The starting design is a helical minibinder of 93 residues, with its first two helices resting across the strands and neighbouring loops of its target, the RWD domain of human IMPACT. Every structure and binding effect described here is computed, and none is measured.

Target sequence: EEIEAMAAIYGEEWCVIDDCAKIFCIRISDDIDDPKWTLCLQVMLPNEYPGTAPPIYQLNAPWLKGQERADLSNSLEEIYIQNIGESILYLWVEKIRDVLIQK

Starting binder: SRAEREERSRLRKLALAELLWELMIFGNEWFDDHKVAGKFPHLAFDLLKRVGAAPDFEGAKAAFRRFFKSADFQAFSEDFRAEVKRRYEAVAN

Predicted complex (target, then binder):
Amino acid sequence: EEIEAMAAIYGEEWCVIDDCAKIFCIRISDDIDDPKWTLCLQVMLPNEYPGTAPPIYQLNAPWLKGQERADLSNSLEEIYIQNIGESILYLWVEKIRDVLIQK
Amino acid sequence: SRAEREERSRLRKLALAELLWELMIFGNEWFDDHKVAGKFPHLAFDLLKRVGAAPDFEGAKAAFRRFFKSADFQAFSEDFRAEVKRRYEAVAN
């Protein structure tokens, strides 16, 4: 259900890497039509997600380094901690988008 | 068995997907080449979608071979293209 919703919301920016292993990637930009900042989020959804485990994730952008990477990771992990038991992929993607918009 | 062969193919396809994921951050090593930093991650993402959609490892390799012949990839420097191909060969073989 969450995966179907994410695919519908994000369209061409949503990528199924391996449906069997529940590995997906989302390309996230500050602006869809004229992006200045783009970041890719890869997630793997373990069987315990969303109940008792977060997504396993990676953040990729050529510009994403150091403190900025750490701050973004911390933000995603805080969102998970505050929403244990809930589907949180939309919240993660929109948090990332908000960060990109504020750059 | 067929199940074992299919699982091996799926895992080798995943290895190619993981290569693309790593190549998206490859631009950090080529920081002063603005084309690599600005364009290649988008091309790699588009290829990743095709690799994920491929039915098996042979299909994923075909997607890479088509990408290597594409005008978009050919527009990068010989050194960059050679390094990407070298990394591909290390995974595909």

On binder helix 1, W21 lies against target C25, C40, Q42, Q58 and N60, while R10 forms a salt bridge with target D18. On helix 2, F45 and L48 cover a largely nonpolar patch around target C15 and C25. Beside them, binder D46 and K49 pair with target R27 and E12, respectively. Each variant is built from the best design so far, called the reference, and compared with it.

## F45D and G52L

Does the binder attach better after F45D and G52L?

Result: No, it is predicted to attach far less well. In the reference, the F45 ring covers target C15, C25, I26 and C40, while G52 only grazes target V16 and I17. The variant cannot be placed reliably. Burying a charge is probably costly, but the bulkier leucine could also contribute.

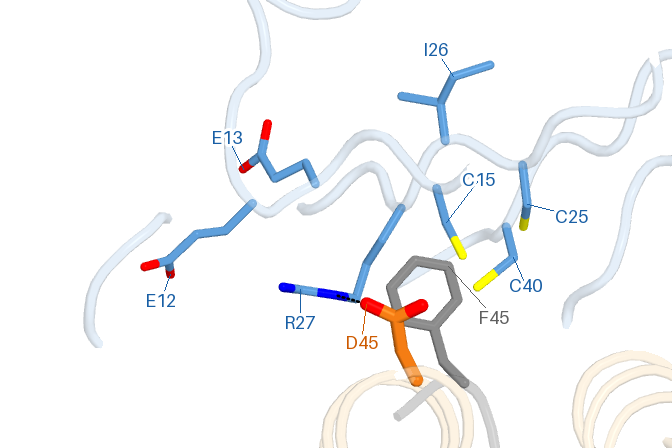
F45D is shown near target C15, C25 and C40, with the old side chain gray, the new one orange and target residues blue. Throughout, dashed lines are the polar contacts of just the one model drawn; some don't hold up in repeat predictions, and the text doesn't count them.

## H42N and F57A

Could H42N with F57A weaken the interaction?

Result: Unlikely; predicted binding stays similar. Binder position 42 trades packing against target T38 for a hydrogen bond to target R27, and binder W21 rearranges its hydrogen bonds. Position 57, on helix 3, makes no lasting target contact either way. The reference stands.

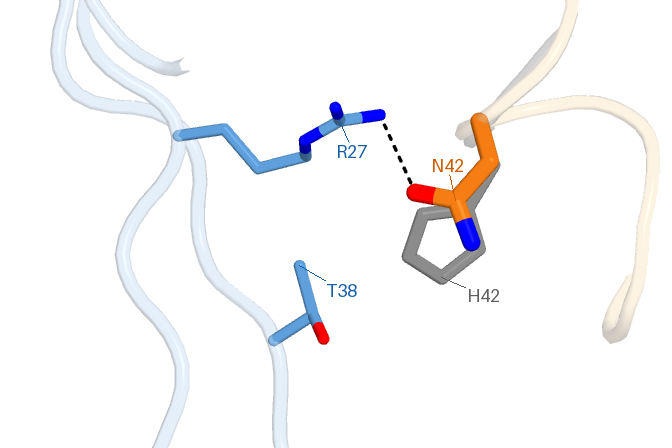
H42N is shown with target R27 and T38.

## F45Q

What is the net effect of F45Q alone?

Result: A large net loss in predicted binding, with no dependable pose. Glutamine is uncharged, so this suggests that the patch under F45 needs a broad hydrophobic face, and that avoiding charge is not enough.

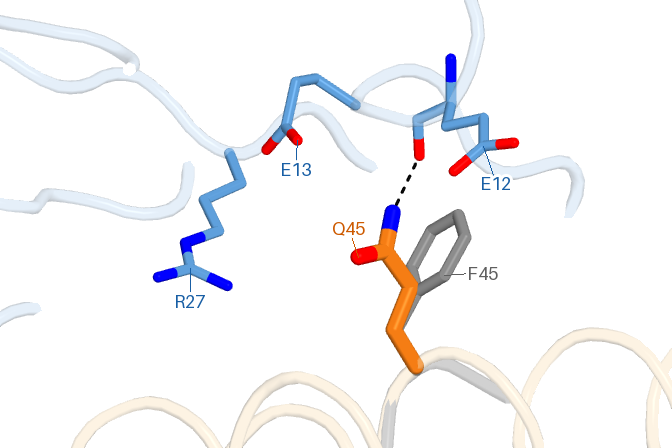
F45Q is shown near target E12, E13 and R27, with the old binder laid onto the new pose.

## D46Q and K49N

In which direction do D46Q and K49N push binding?

Result: Sharply downward in the prediction, and the binder's placement becomes uncertain. Neutral amides cannot reproduce the salt bridges to target R27 and E12, and asparagine lacks the long chain that K49 lays against target C15. Either substitution, or both, could be responsible.

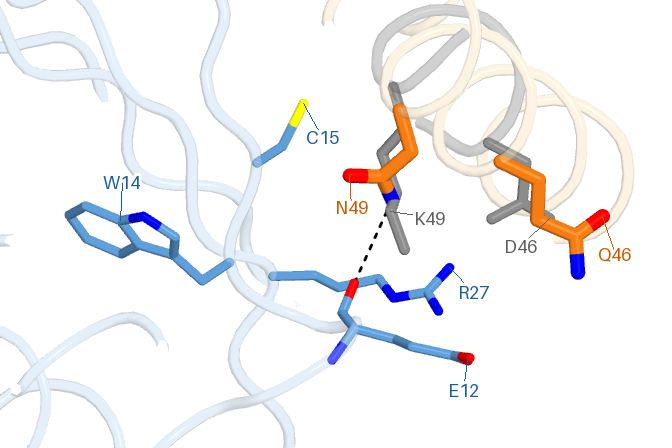
D46Q and K49N are shown near target E12, C15 and R27.

## H42Q

Does H42Q help the binder attach?

Result: No, it is predicted to attach less well. The glutamine hydrogen-bonds to target R27 and T38, where histidine packs on T38. Meanwhile, binder W21 shifts from target C25 and C40 toward I17 and I23, which may cost more than the new bonds return.

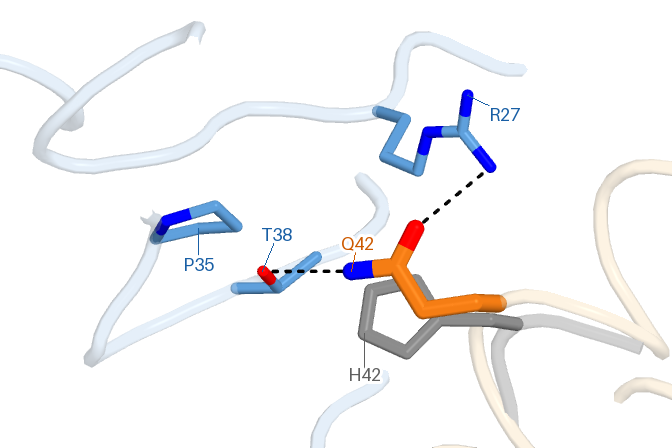
H42Q is shown with target R27, P35 and T38.

## M24R and H42N

Could M24R with H42N loosen the interaction?

Result: Probably not; it is expected to stay similar. On helix 1, M24 only brushes the target, whereas arginine lies against target C40 and N60 and hydrogen-bonds to the latter. Binder N42 bonds to target R27, but binder D46 loses its salt bridge there. Gains and losses may cancel, and neither substitution is kept.

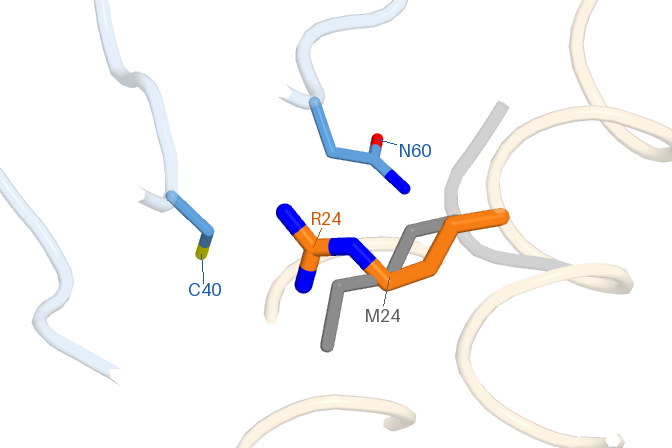
M24R is shown with target C40 and N60.

## M24R

What is the net effect of M24R by itself?

Result: Essentially none on computed binding. Arginine again reaches target C40 and N60, and the binder's D46 salt bridge again disappears. That loss therefore does not require H42N, and it appears tolerable here.

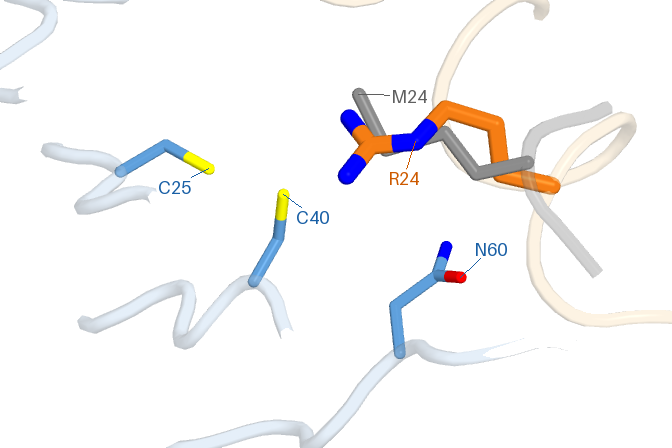
M24R is shown with target C25, C40 and N60.

## I25M and L48Y

Which way do I25M and L48Y move binding?

Result: Nowhere much; the prediction stays put, as does the reference. Methionine keeps the contact with target N60 and adds A61. Tyrosine still covers target I17 and C25, gives up C15 and hydrogen-bonds to target Q42. Binder K49 loses its salt bridge, perhaps offsetting these additions.

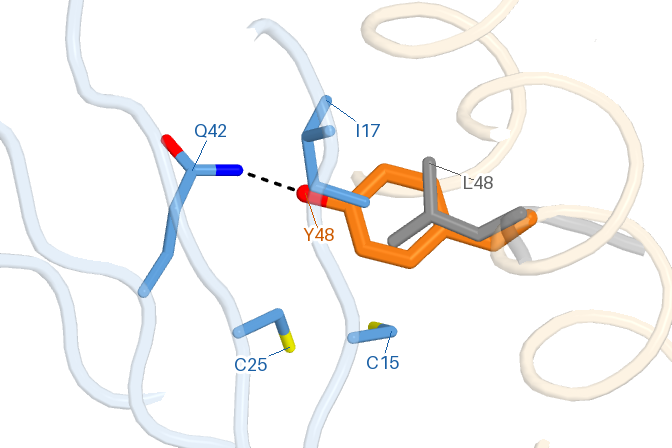
L48Y is shown with target C15, I17, C25 and Q42.

## H34Q

Does the binder hold the target better after H34Q?

Result: Yes, it is predicted to attach better, and this variant becomes the reference. Neither histidine nor glutamine at this helix 2 position touches the target consistently, so the contacts do not explain the gain.

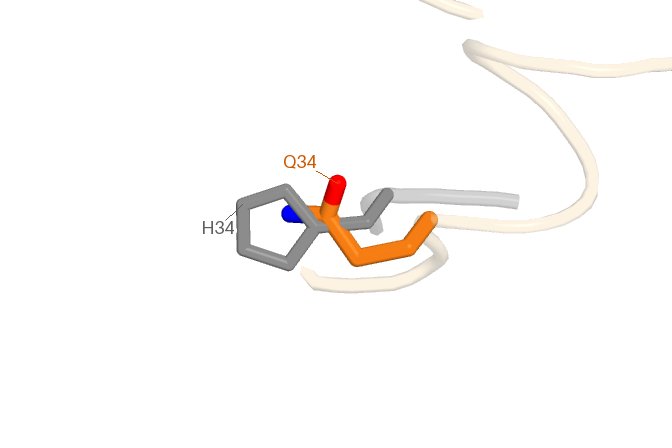
H34Q is shown with no target residue close enough to draw.

## F45R

Could F45R weaken the interaction?

Result: Yes, it is predicted to weaken it greatly, leaving no trustworthy pose. Arginine is large, but its charged tip presumably suits the patch around target C25 and C40 poorly. Size alone does not seem to replace the ring.

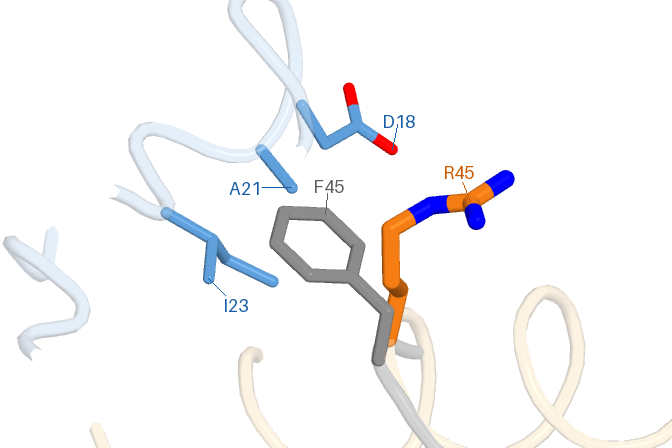
F45R is shown near target D18, A21 and I23, with the old binder laid onto the new pose.

## I25K

What does I25K do to binding overall?

Result: It has no clear net effect in the prediction and is not kept. Lysine rests against target N60 as isoleucine does and adds a backbone hydrogen bond, while binder L48 loses touch with target C25. Binder position 25 appears tolerant of different chemistry.

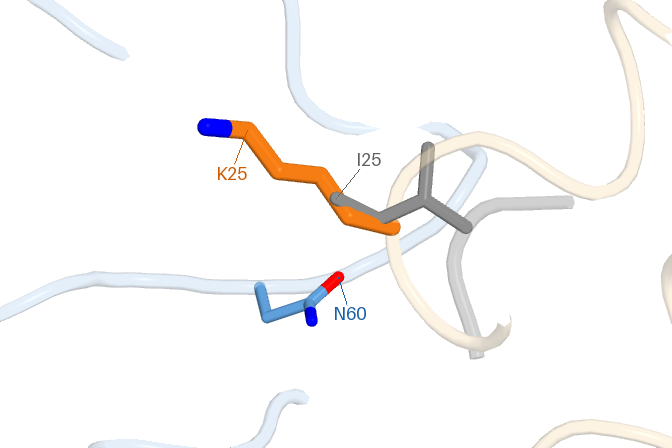
I25K is shown with target N60.

## N28D

In which direction does N28D push binding?

Result: Downward, by prediction. On helix 1, N28 leans on target P62, whereas aspartate makes no lasting contact. In this reference, a carboxylate without a partner may prefer water to the proline surface.

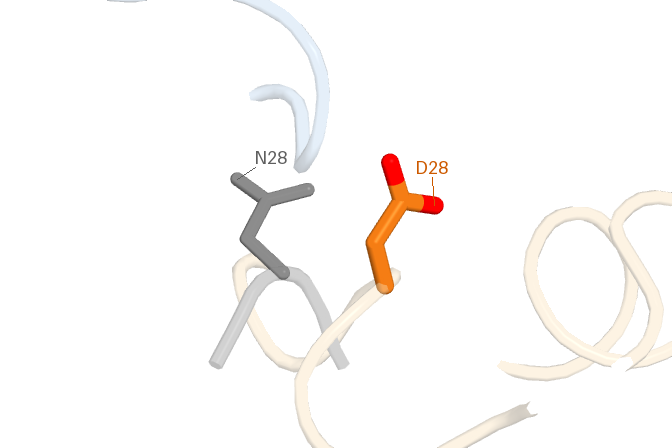
N28D is shown with the old binder laid onto the new pose and no target residue near enough to draw.

## P41M

Does the binder attach better with P41M?

Result: Yes, predicted attachment improves, and P41M joins H34Q in the reference. In the H34Q design, this helix 2 proline has no persistent target contact. Methionine reaches target T38, C40, A61 and P62, its flexible nonpolar chain plausibly filling space between strands and loop. Binder Q34 now meets target P62 and W63, and binder N28 hydrogen-bonds to target N60.

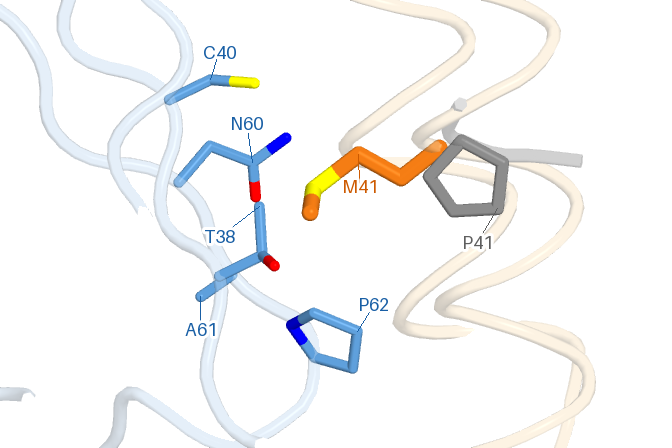
P41M is shown with target T38, C40, N60, A61 and P62.

## N28D and H42N

Could N28D together with H42N weaken the interaction?

Result: Unlikely; the pair is predicted to strengthen it slightly, and both are kept. Binder D28 preserves the hydrogen bond to target N60 and the packing on P62. Binder N42 retains a bond to target R27 but leaves T38, and F45 gains contact with target C40. M41 may help give aspartate the partner it lacks in the earlier variant, though neither substitution can be credited alone.

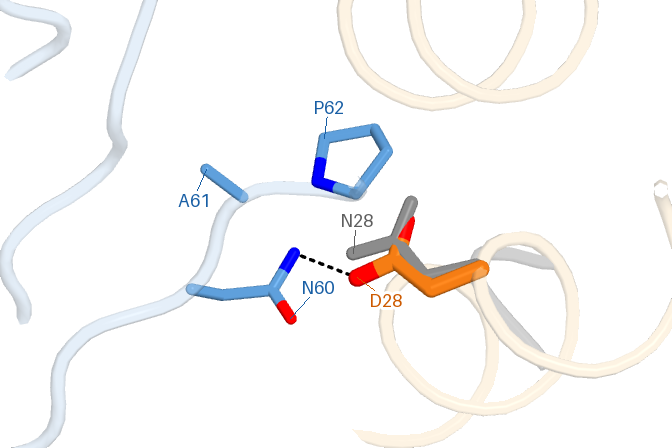
N28D is shown with target N60, A61 and P62.

## What this target wants

The best design carries N28D, H34Q, P41M and H42N. It has a confidently modelled interface and is predicted to bind far better than the start.

Final binder: SRAEREERSRLRKLALAELLWELMIFGDEWFDDQKVAGKFMNLAFDLLKRVGAAPDFEGAKAAFRRFFKSADFQAFSEDFRAEVKRRYEAVAN

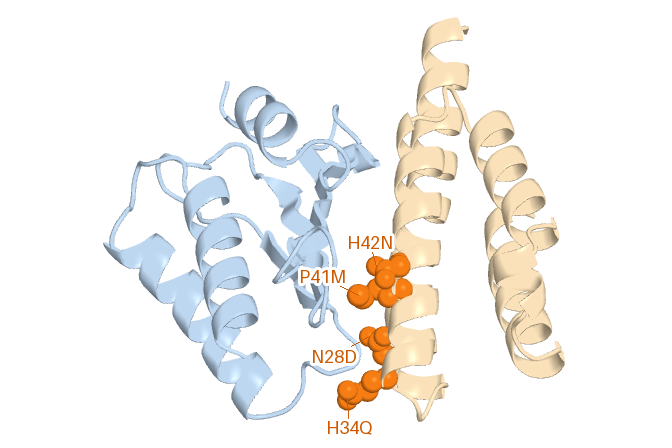
The final complex is shown with the target pale blue, the binder pale orange and side chains that differ from the start as orange spheres.

The predictions favor a hydrophobic centre on the target's strands, built around binder F45. W21 and L48 flank it, although W21 is never varied and tyrosine at 48 is tolerated alongside I25M. They also favor methionine at binder position 41, extending the packing toward target P62, and glutamine at 34, for less clear reasons.

Around that centre, the favored design pairs binder R10, D46 and K49 with target D18, R27 and E12. Histidine or asparagine suits binder position 42, while positions 24 and 25 accept the long side chains tried without clear gain.

The predictions argue against polar or charged replacements for F45, neutralizing D46 and K49 together, and glutamine at binder position 42. Aspartate at 28 is favored only in company with M41 and N42, where it stays engaged with target N60 and P62.